Designing a minibinder for a bacterial peptidase A2 domain

A tryptophan on a strand at the very start of the target chain marks this site, with a methionine and a phenylalanine just before it. The target is a bacterial peptidase A2 domain-containing protein, and the binder has 70 residues. All structures and outcomes here are computed, so the effects are plausible predictions that no measurement has confirmed.

Target sequence: MFWVRFDPTRPDVRFWARLLSLRGIVWCEMVLDTGSSRTVLDERLLARAGYDLIASPKVTVTTASGRMEAKIVTVRQISALGISADDFPVLAMPLSQPLGIDGLLGLDFLRLRNLFCNFEKGILLTLPFSRNLTHRFALSAQIFAAL

Starting binder: MIELTDDERDVFEVYVEFMRQNGIDLSREELLELFLSPGLFRIDDEGRLRPFTPEEAREYADAFEEFRRR

Backbone model:
Amino acid sequence: MFWVRFDPTRPDVRFWARLLSLRGIVWCEMVLDTGSSRTVLDERLLARAGYDLIASPKVTVTTASGRMEAKIVTVRQISALGISADDFPVLAMPLSQPLGIDGLLGLDFLRLRNLFCNFEKGILLTLPFSRNLTHRFALSAQIFAAL
Amino acid sequence: MIELTDDERDVFEVYVEFMRQNGIDLSREELLELFLSPGLFRIDDEGRLRPFTPEEAREYADAFEEFRRR
Repeated sequence: MFWVRFDPTRPDVRFWARLLSLRGIVWCEMVLDTGSSRTVLDERLLARAGYDLIASPKVTVTTASGRMEAKIVTVRQISALGISADDFPVLAMPLSQPLGIDGLLGLDFLRLRNLFCNFEKGILLTLPFSRNLTHRFALSAQIFAAL
Repeated sequence: MIELTDDERDVFEVYVEFMRQNGIDLSREELLELFLSPGLFRIDDEGRLRPFTPEEAREYADAFEEFRRR
């Protein structure tokens, strides 16, 4: 089981993600964003990590404030909330510097596990899907199937 | 007997309450076994989740601890 503590008094839920880049490990402060279909990383962070944004494909994305352009960057590995994903496509966009965040973890990543959030204690829990459990966790599979 | 840190105990009690609220009829000992099961997973070449090896988990934890010290 994986868990992380967060400050439940903040207007957002933050946690650290590990980005494996061409230049080593970069730790990213991420916001939990169930309102976004795509995971976003700050484009300057990706450039400093050694990703080539000039050669990256462009896409148009729709935001609450309108349409804007972003780059698709396939990161070597991103790890968050107990899942490590290789060759994971993210959107590279400028993020506000005063917020001090490096990215938004969207539904494309979040749907890989069940999420449970306890705001009273500031605890975010993740559980594997019952269908993804090994034979060693057969009892666990029975529990998750009943949910 | 398994000993939990204070932080782990708090999280375990949240987990136990959640499982009970969802109608899971397991003993506290069985719930503890599930709670202590591997929590870090990697996507394999076939798109399946596999647990981290003990070495992978240790390397992840060491890297995070080093980062937090700086």

Initially, the binder's first helix lies across target Trp3, Arg5 and Ile123, and its second helix reaches Met1 and Ser140. Its first strand pairs with the backbone of target Gly82 and Ser84, while its third helix covers Trp16 and Trp27. Mutations are always in the binder. Each candidate is compared with the reference, the best design so far, beginning with the starting binder.

1. Problem: What does Phe41Tyr do in the first strand? Solution: It is computed to be unfavorable. Phe41 rests against target Arg113 and makes backbone hydrogen bonds to Gly82 and Ser84. Tyrosine adds only a hydroxyl, yet the model no longer places the binder reliably, leaving no contacts to explain the result.

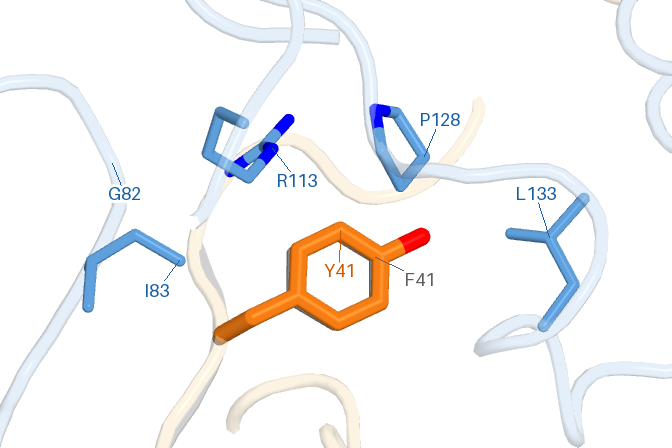
Phe41Tyr beside target Gly82, Ile83 and Arg113, with the old side chain gray, the new one orange and target residues blue. These views use one predicted model apiece and draw its polar contacts as dashes; only those that persist from model to model count as bonds in the text.

2. Problem: How does Leu34Tyr fare in the second helix? Solution: The mutation is computed to be favorable, and this candidate becomes the reference. Leucine touches target Ser140, whereas tyrosine reaches Leu133, Leu139 and Ile143. The larger ring probably benefits from exchanging a small polar neighbor for a hydrophobic patch.

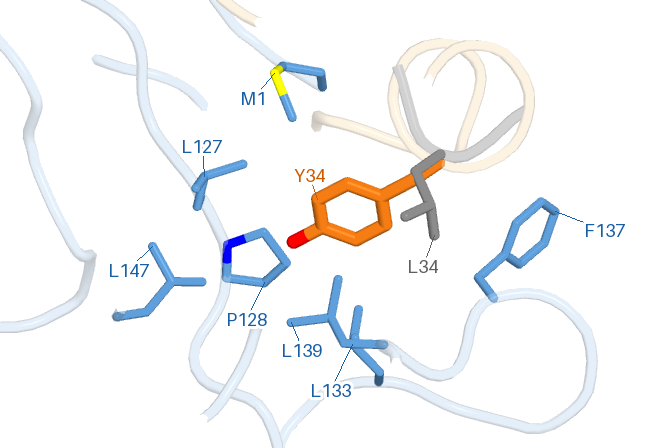
Leu34Tyr near target Met1, Leu133 and Leu139.

3. Problem: What follows from Phe41Tyr/Asp45Glu/Phe67Met? Solution: The set is computed to be strongly unfavorable. In the reference, Phe41 pairs with the target backbone, Phe67 in the third helix lies on target Trp16 and Trp27, and loop residue Asp45 has no lasting partner. The candidate has no dependable pose, and the mutations cannot be judged separately.

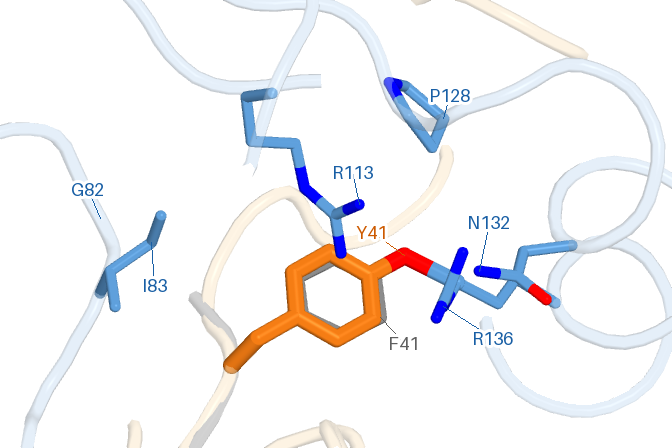
Phe41Tyr near target Gly82, Arg113 and Pro128.

4. Problem: What does Phe41Tyr do alone, now that Tyr34 is present? Solution: Again it is computed to be unfavorable. Tyrosine keeps the backbone bonds and the contact with target Arg113, and also reaches Pro128, but neighboring binder Arg42 leaves target Ser84. That loss may contribute, although it cannot account for the earlier tyrosine result. An added contact does not guarantee improvement.

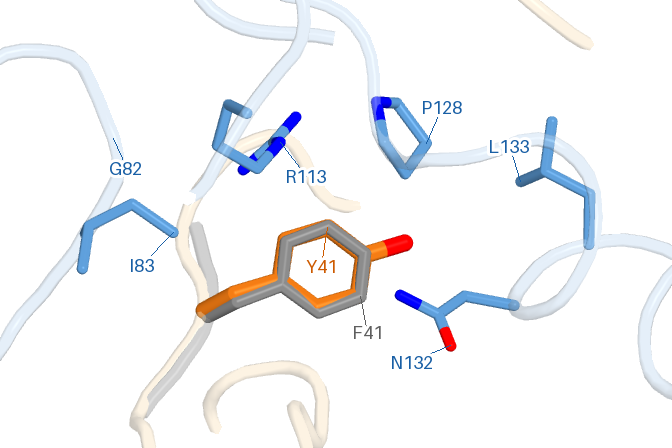
Phe41Tyr with target Ile83, Arg113 and Pro128.

5. Problem: How does Asp10Trp/Tyr34Trp/Ile43Asn/Ala63Ser compare? Solution: It is computed to be unfavorable, and the binder shifts. In the first helix, Trp10 trades a salt bridge with target Arg5 for packing against Asn118, Lys121 and Ile123. Trp34 leaves the hydrophobic patch for target Arg136. In the strand, Asn43 bonds to the backbone of target Asp86 but gives up Ile83, Ala85 and the pairing with Ser84. Third-helix Ser63 gains hydrogen bonds to target Arg18 and Trp27, which apparently do not repay the combined losses.

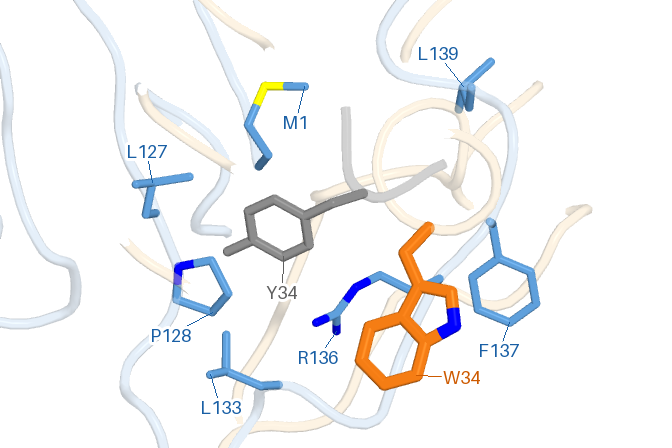
Tyr34Trp near target Leu133, Arg136 and Leu139.

6. Problem: What is the effect of Phe35Leu/Gly39Val/Leu49Tyr? Solution: A strongly unfavorable effect is computed, with no reliable placement. Phe35 in the second helix normally covers target Met1 and Trp3, loop residue Gly39 grazes Met1, Phe2 and Gly82, and Leu49 in the second strand meets Ile83. Removing an aromatic ring or stiffening the glycine loop could each be costly.

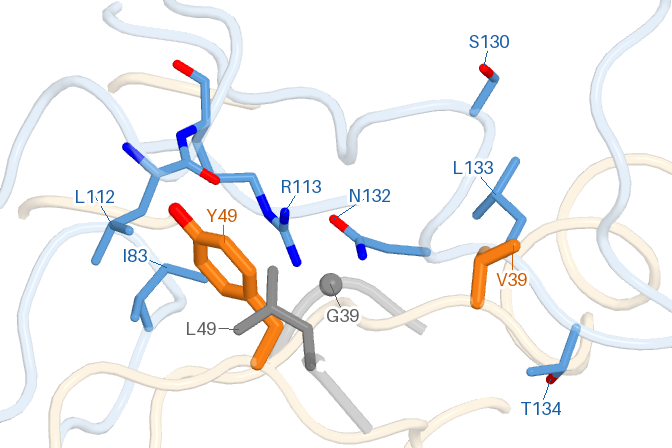
Leu49Tyr and Gly39Val overlaid on the earlier design's pose, near target Ile83, Leu112 and Arg113.

7. Problem: What does Val11Ala do in the first helix? Solution: On its own it is computed to be unfavorable. Alanine still touches target Trp3 and Ile123, and neighboring binder residues gain contacts with Trp3, Arg5 and Leu125. However, binder Ser37 loses its backbone bond to target Met1. The smaller side chain may let the helix settle differently, at a cost in this background.

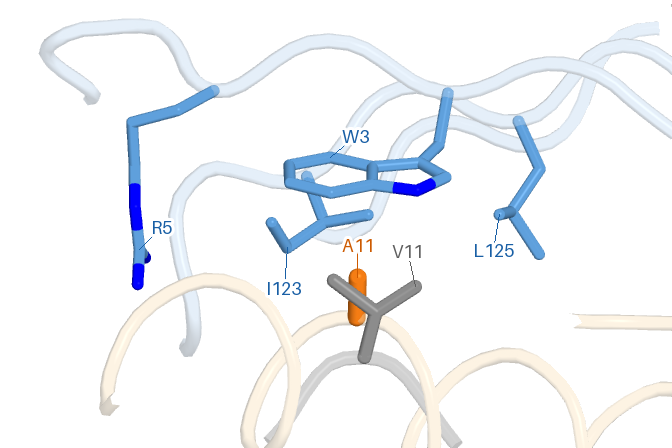
Val11Ala beside target Trp3 and Ile123.

8. Problem: How does Met19Phe/Tyr34Phe/Leu40Val/Ile43Val perform? Solution: This combination is computed to be very unfavorable, and its position is uncertain. In the reference, first-helix Met19 brushes target Leu127, Tyr34 occupies the Leu133 patch, Leu40 meets Phe2 and Gly82, and Ile43 meets Ile83 and Ala85. Shortening both strand side chains could loosen their packing, but no mutation is isolated.

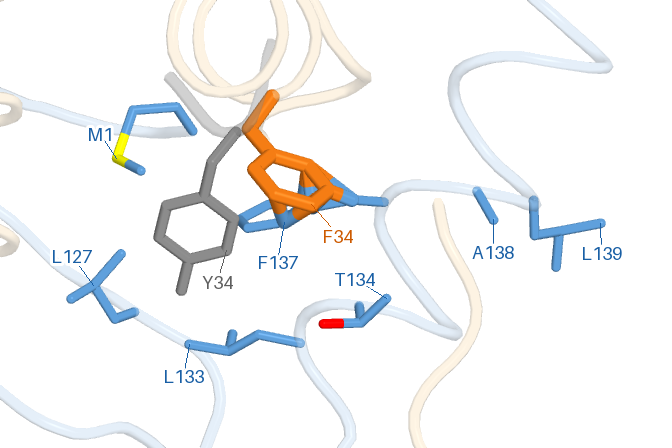
Tyr34Phe near target Met1, Leu133 and Leu139.

9. Problem: What comes of Glu8Leu/Val11Leu/Gly39Arg? Solution: These mutations are computed to be strongly unfavorable, and no trustworthy pose emerges. Glu8 and Val11 both sit against target Trp3, with Val11 also on Ile123. Leucine may crowd this space, and arginine may be too large for the loop beside target Met1.

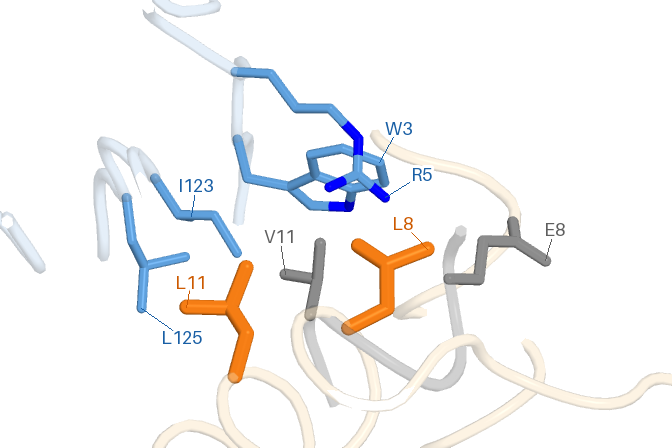
Val11Leu and Glu8Leu near target Trp3, Arg5 and Ile123.

10. Problem: Where does Tyr15Ser/Phe35His/Phe41Leu lead? Solution: The result is computed to be strongly unfavorable, without a settled pose. First-helix Tyr15 covers target Met1, Leu125 and Leu127, Phe35 covers Met1 and Trp3, and Phe41 lies on Arg113. Smaller or more polar replacements probably leave too little hydrophobic surface to hold these regions together.

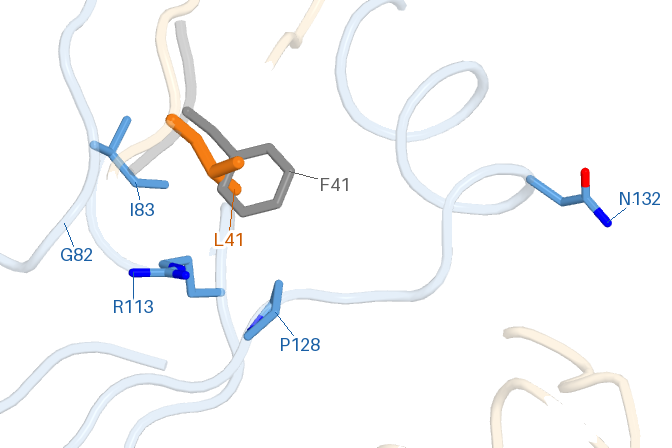
Phe41Leu beside target Gly82, Ile83 and Arg113.

11. Problem: What does Phe18Ala/Leu26Trp/Phe41Tyr/Arg42His do? Solution: The group is computed to be favorable and is carried forward. In the loop after the first helix, Trp26 reaches target Leu133 and Phe137, where leucine had no steady partner. Ala18 still touches target Phe116. Tyr41 keeps its backbone bonds but leaves target Arg113, while His42 stays on Ser84 without arginine's salt bridge to Asp86. The tryptophan packing may outweigh these losses and others at target Trp3 and Met1. Tyr41, unfavorable alone, may simply be tolerated.

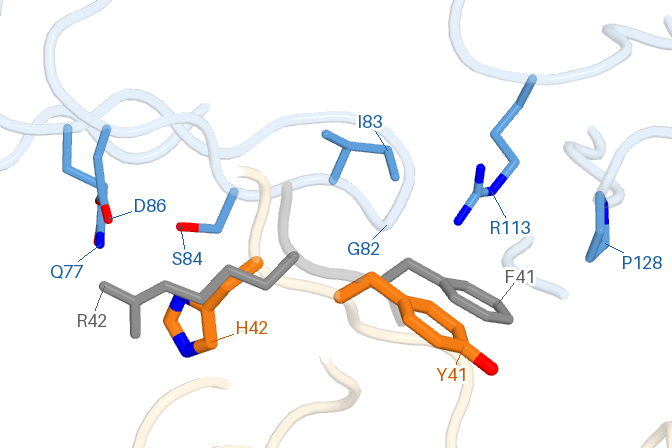
Phe41Tyr and Arg42His near target Ser84, Asp86 and Arg113.

12. Problem: How does Val14Leu/Glu33Lys/Leu40Arg/Leu49Phe fare? Solution: It is computed to be highly unfavorable, and the model cannot place it securely. First-helix Val14 fits against target Asn118, Lys121 and Ile123, and Leu40 against Phe2. Glu33 has no stable contact, and Leu49 only skims target Arg113. Extra bulk at 14 or a charge beside Phe2 are possible causes.

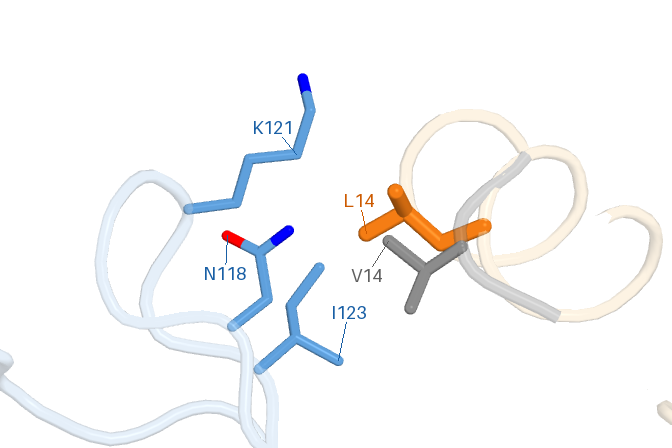
Val14Leu with target Asn118, Lys121 and Ile123.

13. Problem: What is the outcome of Glu13Asp/Ile43Leu/Phe67Met? Solution: Together they are computed to be favorable, giving a new reference. Leu43 keeps target Ala85 and the backbone bond to Ser84, adding one to Asp86 while releasing Ile83 and Leu112. Met67 covers target Trp16 and Trp27 as phenylalanine did, and first-helix Asp13 now grazes Lys121. Longer strand pairing is a plausible source of the gain.

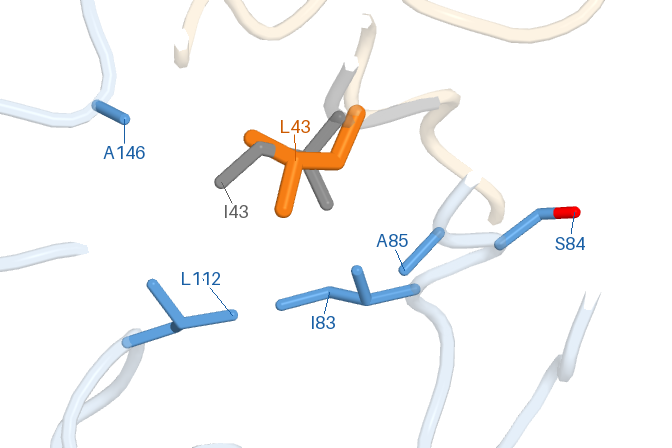
Ile43Leu beside target Ser84, Ala85 and Leu112.

14. Problem: What happens with Asp7Leu/Val11Ala/Ala18Phe, all in the first helix? Solution: A large unfavorable change is computed, with no credible pose. Leucine cannot make Asp7's salt bridge to target Arg5. Meanwhile, position 11 shrinks beside target Trp3, and a ring returns beside Phe116. The missing charge is a reasonable suspect, though it is not tested alone.

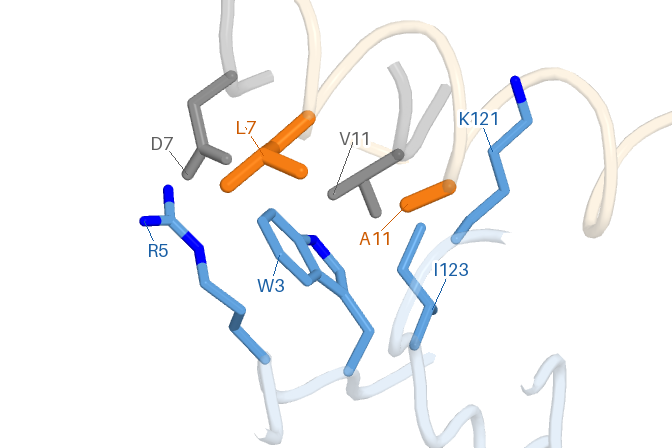
Val11Ala and Asp7Leu near target Trp3, Arg5 and Lys121.

15. Problem: What does Gln21Ala do, late in the first helix? Solution: It is computed to be about neutral, so the reference keeps Gln21. Glutamine only brushes target Phe116, and alanine has no steady contact, suggesting a peripheral position. Binder Asp10 also loses its salt bridge to target Lys121, with little apparent cost.

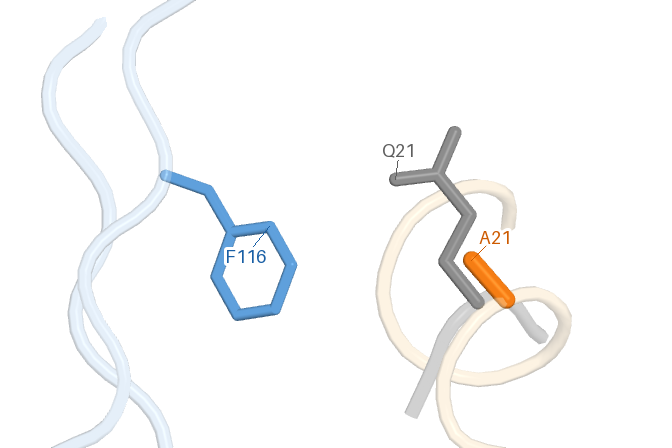
Gln21Ala near target Phe116.

16. Problem: How does Val11Ala/Tyr15Phe/Phe52Met compare? Solution: The trio is computed to be favorable and enters the reference. Ala11 retains target Trp3 and Ile123, Phe15 adds Leu125 to tyrosine's Met1 and Leu127, and loop residue Met52 stays on Ser84. Binder Glu8 and Asp10 gain packing on the target, although Trp26 leaves Leu133 and Tyr34 loses Pro128 and a hydrogen bond to Met1. Since Val11Ala was unfavorable alone, the first helix may seat better only with the accompanying changes.

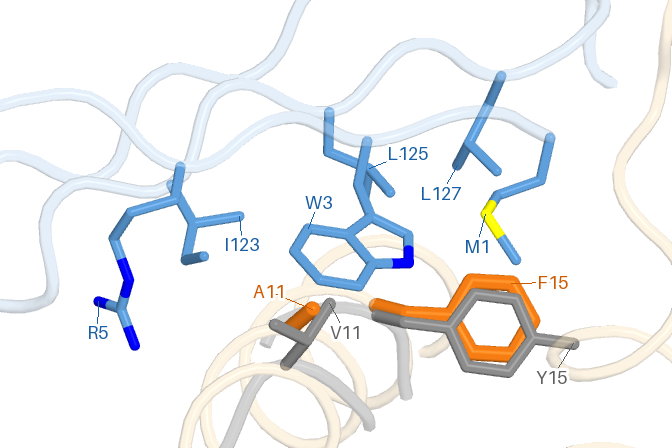
Tyr15Phe and Val11Ala near target Trp3, Ile123, Leu125 and Leu127.

17. Problem: What results from Phe35Trp/Gly39Gln/Tyr41Thr? Solution: The candidate is computed to be unfavorable, and its pose moves. Trp35 keeps target Trp3 but trades Met1 for Leu125. Gln39 exchanges glycine's backbone bond to target Met1 for one to Arg113 and touches Pro128. Thr41 preserves the strand pairing and adds a hydrogen bond to target Arg113. Losing hold of Met1, along with first-helix contacts at Trp3, Ile123 and Leu125, probably outweighs these gains.

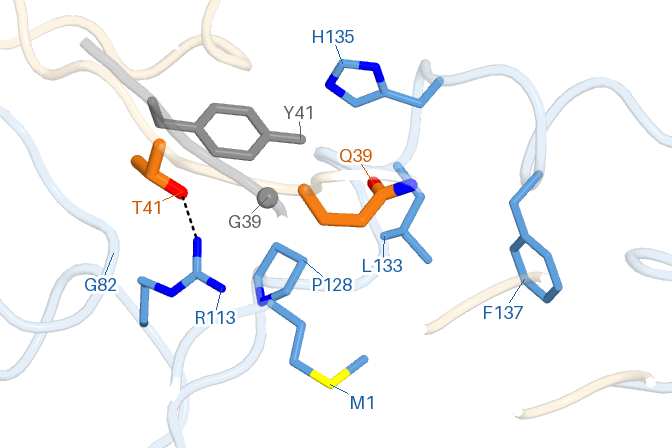
Tyr41Thr and Gly39Gln near target Met1, Gly82, Arg113 and Pro128.

18. Problem: What does Asp10Asn/Phe15Glu/Ile24Ala do? Solution: It is computed to be strongly unfavorable, leaving the placement unresolved. Asparagine removes the charge that pairs with target Arg5 and Lys121. Glutamate puts a charge where Phe15 meets target Met1, Leu125 and Leu127, and alanine shortens the loop side chain that reaches Leu133. Any of these could contribute.

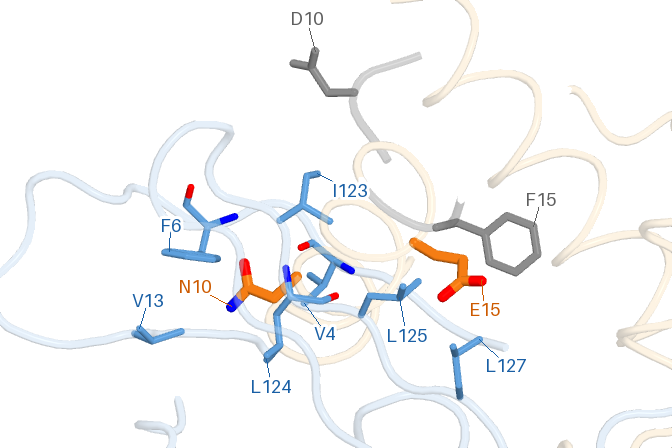
Phe15Glu and Asp10Asn overlaid on the earlier design's pose, near target Ile123, Leu125 and Leu127.

The best design is candidate 16, which is computed to be far more favorable than the start and has a confidently modelled interface. It carries Val11Ala/Glu13Asp/Tyr15Phe/Phe18Ala/Leu26Trp/Leu34Tyr/Phe41Tyr/Arg42His/Ile43Leu/Phe52Met/Phe67Met. Only Leu34Tyr is shown to help by itself.

Final binder: MIELTDDERDAFDVFVEAMRQNGIDWSREELLEYFLSPGLYHLDDEGRLRPMTPEEAREYADAFEEMRRR

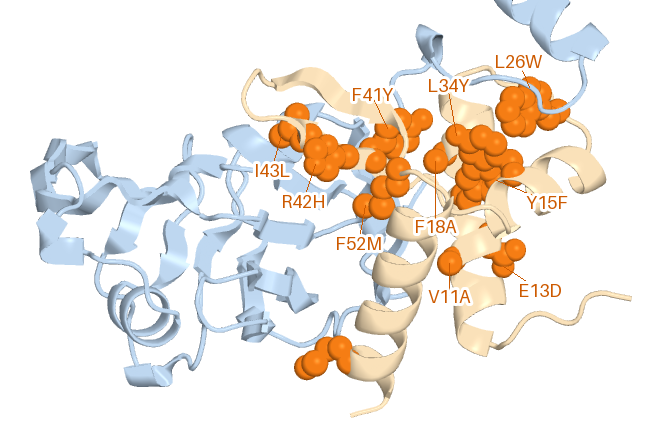
The final complex, with the target pale blue, the binder pale orange and side chains that differ from the start as orange spheres.

The predictions favor hydrophobic cover over target Met1, Trp3 and the Ile123 to Leu127 strand. Binder Phe15 and Phe35 supply the rings, with compact side chains at 11 and 14, while Tyr34 reaches target Met1 and Leu133. Beside this patch, binder Asp7 and Asp10 complement target Arg5, and Asp10 also pairs with Lys121.

They also favor a strand at binder positions 41 to 43 that pairs with target Gly82, Ser84 and Asp86. It has glycine leading in at 39, hydrophobic side chains at 40 and 43, and an aromatic ring at 41, where phenylalanine does better than tyrosine in direct comparisons. In the third helix, binder Tyr60 meets target Phe2, Phe64 and Met67 cover the Trp16 and Trp27 surface, and Glu59 pairs with Arg18.

The changes to avoid appear to be polar replacements at binder positions 15, 40 and 43, extra bulk at 11, 14 or 39, replacement of Phe35, and loss of the acids at 7 and 10. These warnings come from grouped mutations, so each remains an inference, and a mutation's predicted effect can depend on those that accompany it.